# Nanobody design review: a Polaribacter plasmid stabilization protein

The target was a plasmid stabilization protein from Polaribacter: MKLKIIWTIKAENDLNSIFEKVKEMTLSENLAQNAVNEIFETSTNIHFTEQFQVDEFLGKPYRRIIVRNYKVIYISKNDKEILILHIFNTSQSPSKLLRE

The starting nanobody, numbered sequentially along its chain, was: QVQLQESGGGLVQPGGSLRLSCAASGRTTSTLRSGWFRQAPGKGREFVASIIAIVGRTDYTDSVKGRFTISRDNAKNTMYLQMNNLKPEDTATYYCARSDVAGEDFSEEDFDHWGQGTQVTVSS

Predicted starting complex, target first:
């Protein structure tokens, strides 16, 4: 049984922003592409809904994937579909997440 | 709401080349995956190629690998299909489409926005 991995507009925009930030910081399109590809491939390599841990701060139903210094937040929309909600840098202030 | 418009179709001899374009306009929507499908007379619509531009991932149906190249110009919000070494069996109406599904499924149902189609005819 294959899961469908659905990307929200927010998650897509987060990934674009990460690409531009890494390109600016490293002056390398290749390094930016490699970072984004790793995040994307890890986020699409989910084979069952409970594969990754529930996020410690957001709690159920939110699960999180750690890739490099980024956290990917997803939920199970149903037993066949995963919704990727957003991606952020874990070095950002935790207080911003707690308010949400 | 996004509107998709194909162009670049036409009549070409076997072995020839065409470049299809798919221009998007209207309100911003998810653009994760863009793709091309084709439908020959009397047949179902079949997958041809797709691109997830942000990660540079392209996928092709076996019968067009090495001959067709999908690409995207993000600045112009336009997708292209370069078709080389065209064969009579490539004759079809070509449709561009968009999806927010990331996996390896290339099902027609996963695409939620479609263009009107452009005719490609390869005649000997």
């Amino acid at each position: 049984m294959k899961l469908k991995i659905i990307w929200t507009i927010k998650a897509e925009n987060d990934l674009n922003s990460i690409f531009e930030k890494v390109k600016e910081m490293t002056l390398s399109e290749n390094l930016a592409q490699n970072a984004v590809n790793e995040i994307f491939e890890t986020s699409t390599n989910i084979h069952f809904t409970e594969q990754f841990q529930v996020d410690e701060f957001l709690g159920k139903p939110y699960r999180r994937i750690i890739v490099r210094n980024y956290k990917v937040i997803y939920i199970s929309k149903n037993d066949k579909e995963i919704l990727i909600l957003h991606i952020f840098n874990t070095s950002q202030s935790p207080s911003k997440l707690l308010r949400e | 709401q996004v509107q998709l418009q194909e162009s670049g179709g036409g009549l070409v001899q076997p072995g020839g080349s065409l470049r299809l374009s798919c221009a998007a306009s209207g309100r911003t929507t998810s653009t994760l995956r863009s793709g091309w499908f084709r439908q020959a007379p009397g047949k179902g619509r079949e997958f041809v190629a797709s691109i997830i531009a942000i990660v540079g991932r392209t996928d092709y149906t076996d019968s067009v690998k090495g001959r067709f190249t999908i690409s995207r110009d993000n600045a112009k919000n336009t997708m292209y299909l370069q078709m080389n070494n065209l064969k009579p069996e490539d004759t079809a109406t070509y449709y561009c489409a968009r999806s927010d599904v990331a996996g390896e499924d290339f099902s027609e149902e996963d695409f939620d926005h479609w263009g009107q189609g452009t005719q490609v005819t390869v005649s000997s």

None of these binders was made or assayed, so every structure and binding effect described here is a computed prediction.

## The CDR3 and CDR1 loops

The first variant, p.Gly103Tyr, was predicted to bind far worse than the starting design. The binder's Gly103 had only grazed the target's Ile5, and with tyrosine the complex could not be modelled reliably. CDR3 may have needed glycine's small size or backbone freedom here.

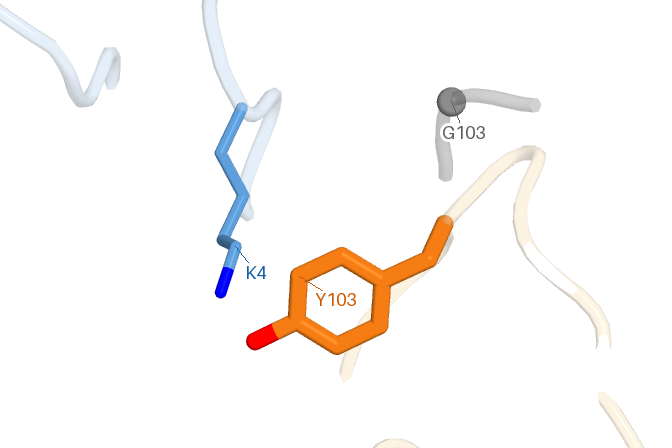
The p.Gly103Tyr swap near the target's Lys4, with the old side chain gray, the new one orange and target residues blue. These views use one predicted model apiece and draw its polar contacts as dashes; some don't hold up in repeat predictions, and the text doesn't count them.

In CDR1, p.Thr31Arg was predicted to improve binding and became the working design. Threonine had made a backbone hydrogen bond to the target's Glu12, whereas arginine lay against Ile9 and hydrogen-bonded to Asn13, contacts suited to a long chain with a polar tip. The binder's Asp100 and Asp110 also settled against the target's Ile6 and Lys4, respectively, so the benefit may have been partly indirect.

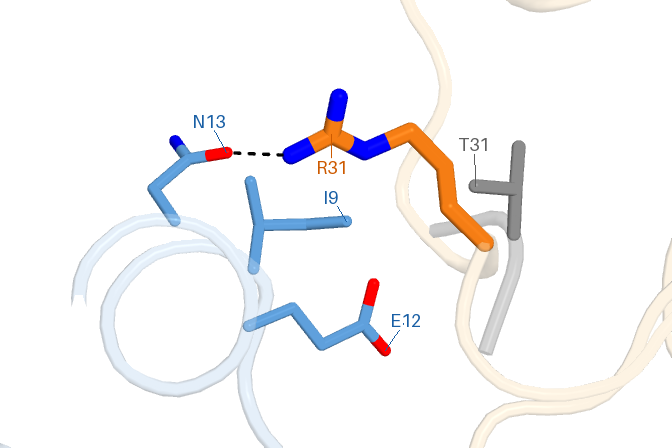
The p.Thr31Arg swap with the target's Ile9, Glu12 and Asn13.

## CDR2 and the target's helices

With p.Ile54Phe, the modelled interface deteriorated sharply. The binder's Ile54 had nestled against the target's Leu15, Asn16 and Val36, with a backbone hydrogen bond to Gln33. Phenylalanine gave no trustworthy binding arrangement, suggesting that hydrophobicity was not enough and that the ring fitted poorly.

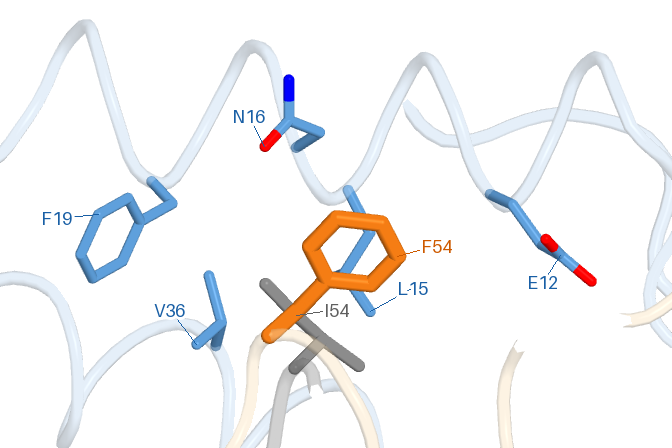
The p.Ile54Phe swap with the target's Glu12, Leu15, Asn16, Phe19 and Val36.

At the same position, p.Ile54Pro was predicted to impair binding severely, again leaving the placement uncertain. Proline has less reach than isoleucine and constrains the backbone, so it could have disturbed both the packing and the bond to the target's Gln33.

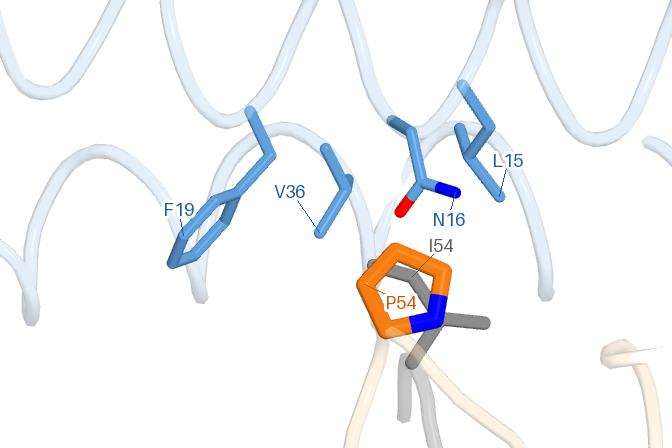
The p.Ile54Pro swap with the target's Leu15, Asn16, Phe19 and Val36.

Next door, p.Val55Arg was predicted to destabilize the complex greatly. Valine had rested on the target's Asn37 and Phe40, and arginine yielded no dependable model. A long, charged side chain probably suited this partly aromatic surface less than a compact nonpolar one.

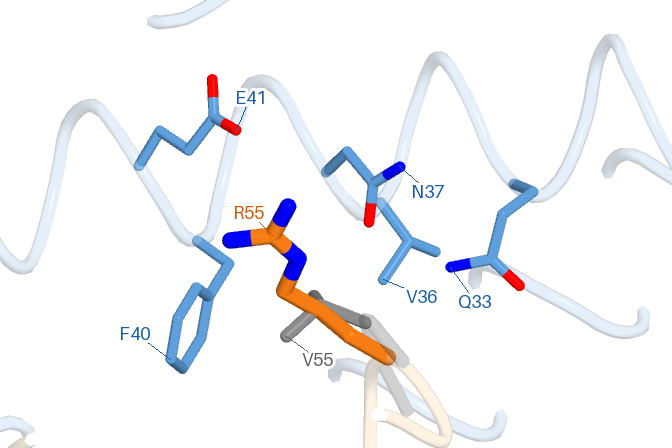
The p.Val55Arg swap with the target's Gln33, Val36, Asn37, Phe40 and Glu41.

## CDR1 and CDR3 along the target's N-terminal segment

The p.Arg31Tyr variant was predicted to bind much worse than the working design. Arginine had reached the target's Ile9 and Asn13, but the tyrosine variant could not be positioned with confidence. A rigid ring may have been harder to accommodate than a flexible chain.

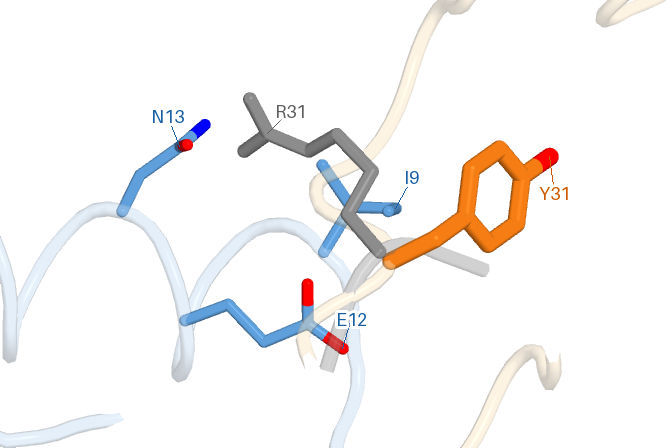
The p.Arg31Tyr variant laid onto the earlier design's pose, with the target's Ile9, Glu12 and Asn13.

Removing the side chain with p.Arg31Gly was also predicted to impair binding, though less drastically. Glycine recovered the backbone hydrogen bond to the target's Glu12 but gave up Ile9 and Asn13. In CDR3, Ala102 gained contact with the target's Thr44, while Asp100 and Asp110 lost their packing against Ile6 and Lys4. The losses apparently outweighed the gains.

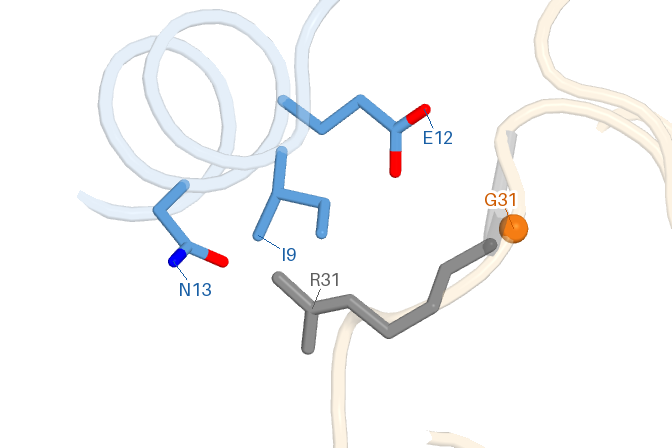
The p.Arg31Gly swap with the target's Ile9, Glu12 and Asn13.

The modelled interface improved with p.Asp100Pro, which joined Arg31 in the working design. Like aspartate, proline leaned on the target's Ile6 and made a backbone-to-backbone hydrogen bond with Trp7, and the binder's Ala102 now touched Thr44. Proline keeps a carbonyl for such pairing, and it may have helped by stiffening CDR3 and removing a charge beside nonpolar Ile6.

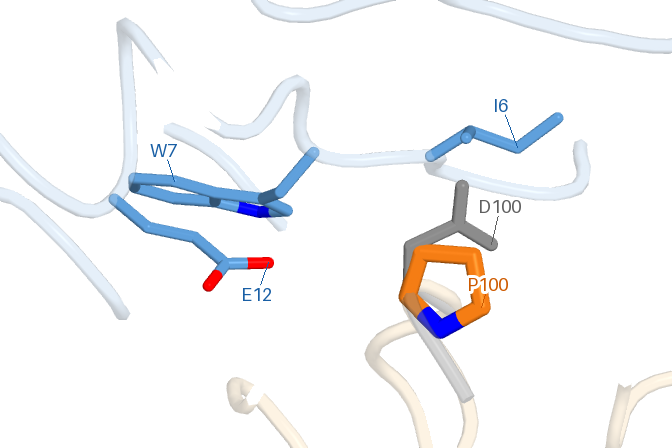
The p.Asp100Pro swap with the target's Ile6, Trp7 and Glu12.

## Around the target's Trp7 and Phe40

For p.Leu32Gly, the prediction was far worse binding. Leucine in CDR1 had pressed against the target's Trp7, Glu12 and Phe40 and made a backbone hydrogen bond to Glu12. With glycine no reliable complex emerged, consistent with the loss of a hydrophobic anchor against those aromatic rings.

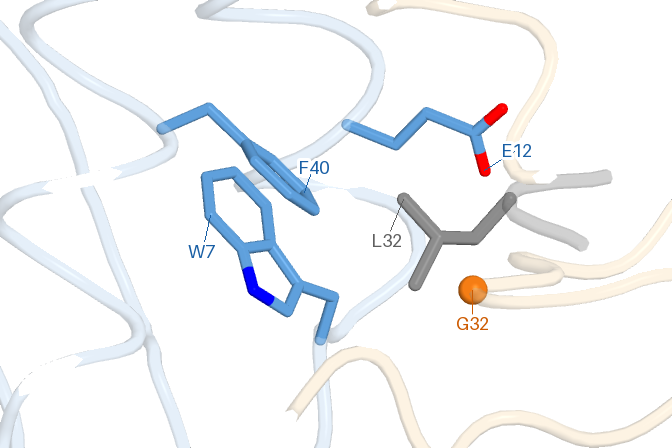
The p.Leu32Gly swap with the target's Trp7, Glu12 and Phe40.

In CDR3, p.Ala102Ser was predicted to stabilize the complex and was carried forward. Serine kept alanine's backbone pairing with the target's Ile5 and its packing against Phe40 and Thr44, and added hydrogen bonds to Trp7 and Thr44. A small, neutral hydroxyl seemed to reach these polar partners without crowding the site.

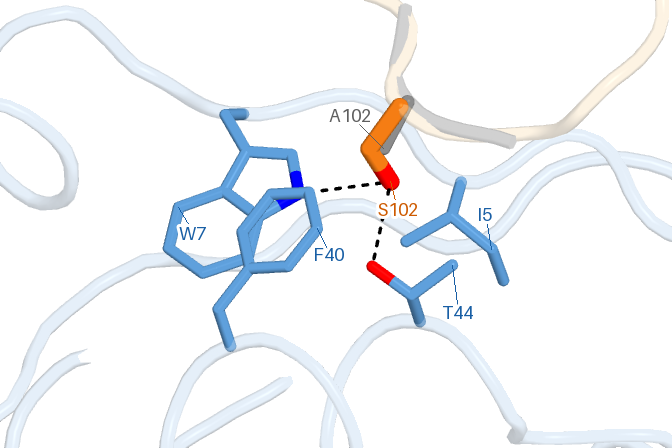
The p.Ala102Ser swap with the target's Ile5, Trp7, Phe40 and Thr44.

Shortening a CDR2 side chain with p.Ile52Val was predicted to impair binding. Both residues touched the target's Phe40, although the smaller valine may have covered it less fully. The binder's Asp110 also lost its packing against the target's Lys4, so the cause was not necessarily local.

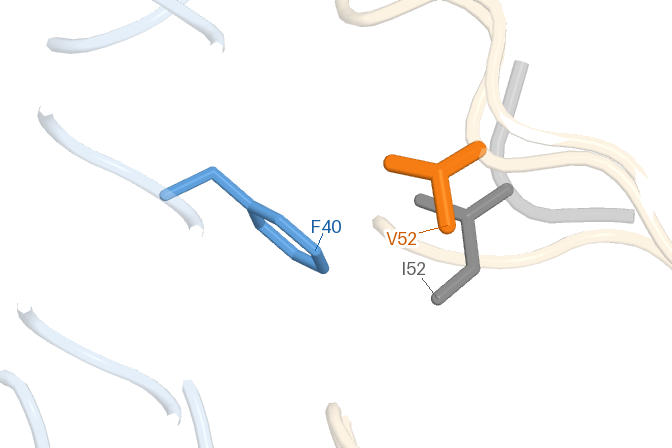
The p.Ile52Val swap with the target's Phe40.

Predicted binding was essentially unchanged by p.Leu32Met, and leucine stayed. Methionine preserved the contacts with the target's Trp7 and Phe40 and the backbone bond to Glu12. It also lay against Glu12, which leucine no longer did in the working design. Hydrophobic bulk appeared to matter more here than exact shape.

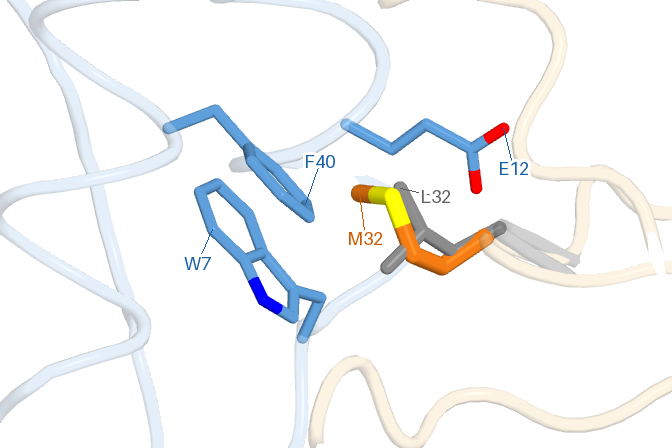
The p.Leu32Met swap with the target's Trp7, Glu12 and Phe40.

## CDR1 beside the target's Ile9 and Glu12

The modelled interface held steady with p.Thr29Val, which was not adopted. Threonine and valine both merely brushed the target's Ile9, so exchanging a hydroxyl for a methyl probably had little to act on.

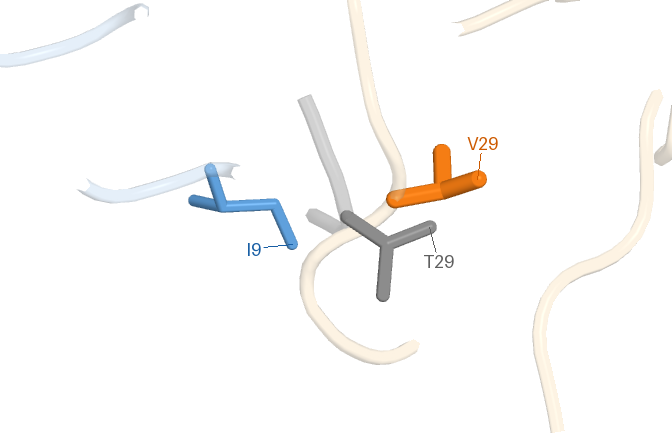
The p.Thr29Val swap with the target's Ile9.

The p.Ser30Phe variant was predicted to bind about as well as the working design and was set aside. Serine's hydrogen bond to the target's Glu12 disappeared, and phenylalanine found no lasting partner. The binder's Arg31, however, gained packing against Ile9 and Glu12 and a hydrogen bond to the backbone of Trp7, which may have compensated.

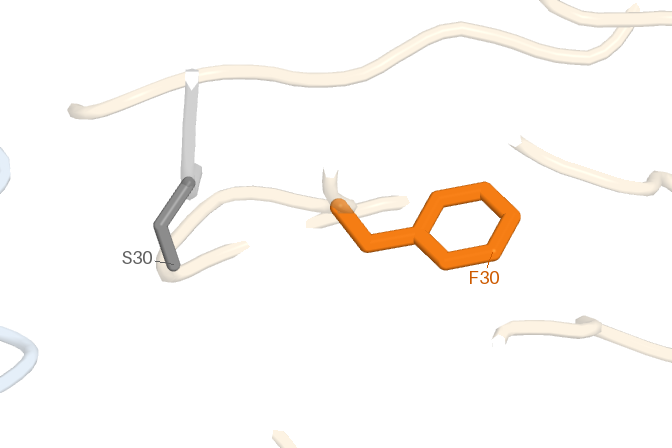
The p.Ser30Phe swap, with the old binder laid onto the new pose and no target residue close enough to draw.

With p.Arg31Asn, predicted binding again showed no real change, and arginine was retained. By this stage Arg31 only skimmed the target's Ile9 and Glu12, while asparagine made a backbone hydrogen bond to Glu12. Arginine's earlier contacts had faded, which could explain why a shorter polar residue served equally well.

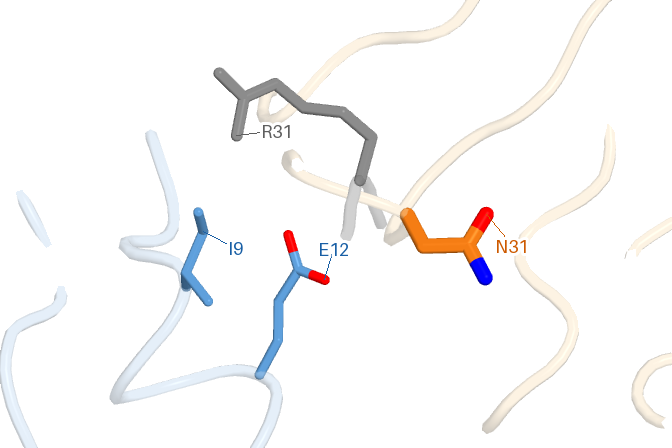
The p.Arg31Asn swap with the target's Ile9 and Glu12.

The p.Thr29Tyr swap was predicted neither to improve nor to impair binding, leaving the working design as it was. Despite its size, tyrosine made the same glancing contact with the target's Ile9 as threonine, suggesting an exposed position at the rim.

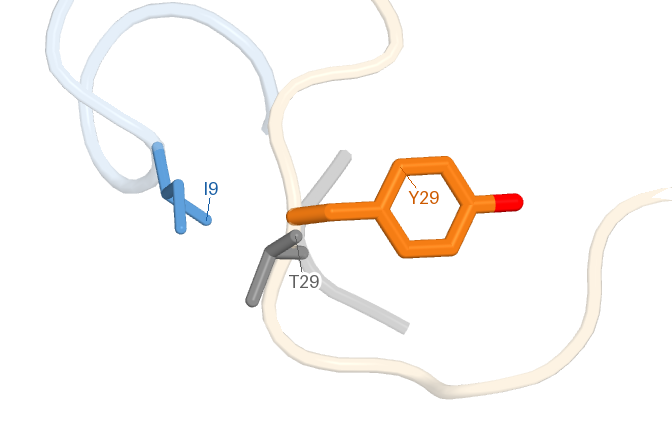
The p.Thr29Tyr swap with the target's Ile9.

## CDR3 beside the target's Thr44

Introducing a charge with p.Ser102Asp was predicted to destabilize the complex markedly. Aspartate kept the backbone pairing with the target's Ile5, the hydrogen bond to Trp7 and the contact with Phe40, and added packing against Ile5. It lost both the hydrogen bond and the packing with Thr44. That loss, along with the cost of placing a carboxylate among nonpolar groups, plausibly explained why it fared so differently from alanine and serine.

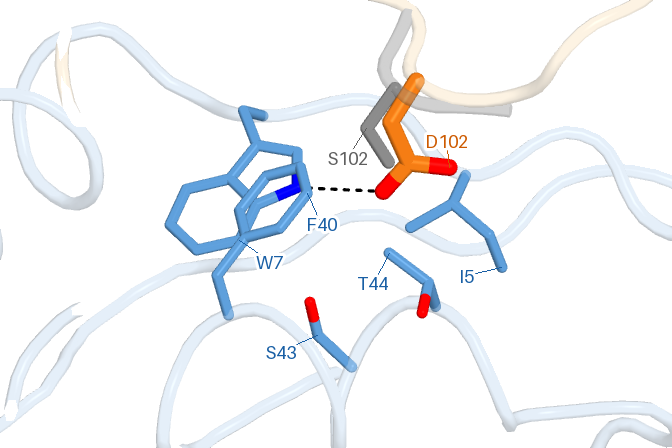
The p.Ser102Asp swap with the target's Ile5, Trp7, Phe40, Ser43 and Thr44.

## The assembled interface

The best design overall carried p.Thr31Arg + p.Asp100Pro + p.Ala102Ser. It was predicted to bind far better than the starting nanobody, with a confidently modelled interface.

Its sequence was: QVQLQESGGGLVQPGGSLRLSCAASGRTTSRLRSGWFRQAPGKGREFVASIIAIVGRTDYTDSVKGRFTISRDNAKNTMYLQMNNLKPEDTATYYCARSPVSGEDFSEEDFDHWGQGTQVTVSS

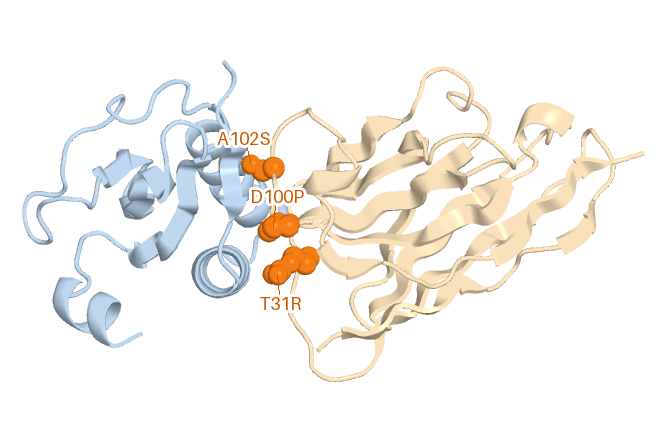
The whole final complex, with the target pale blue, the binder pale orange and the side chains that differ from the start as orange spheres.

The predictions favored a binder that paired CDR3 with the target's strand and covered the neighbouring helices with aliphatic side chains. Along the strand, binder positions 100 and 102 made backbone bonds to the target's Trp7 and Ile5. Proline was preferred at 100, and at 102 a small, neutral serine that also bonded to Trp7 and Thr44. The binder's Val101 and Asp110, never varied, met the target's Lys4, the aspartate through a salt bridge.

The nonpolar contacts called for leucine or methionine at binder position 32, against the target's Trp7 and Phe40. They also favored keeping Ile52 and Val55 on the target's Phe40, and Ile54 against its Leu15, Asn16 and Val36. The CDR1 rim was more forgiving: positions 29 and 30 accepted aromatic residues without predicted gain, and 31 did best with arginine or, in the later design, asparagine.

The models argued against the aromatic rings tried at binder positions 31, 54 and 103, glycine at 31 or 32, valine at 52, proline at 54, arginine at 55 and aspartate at 102.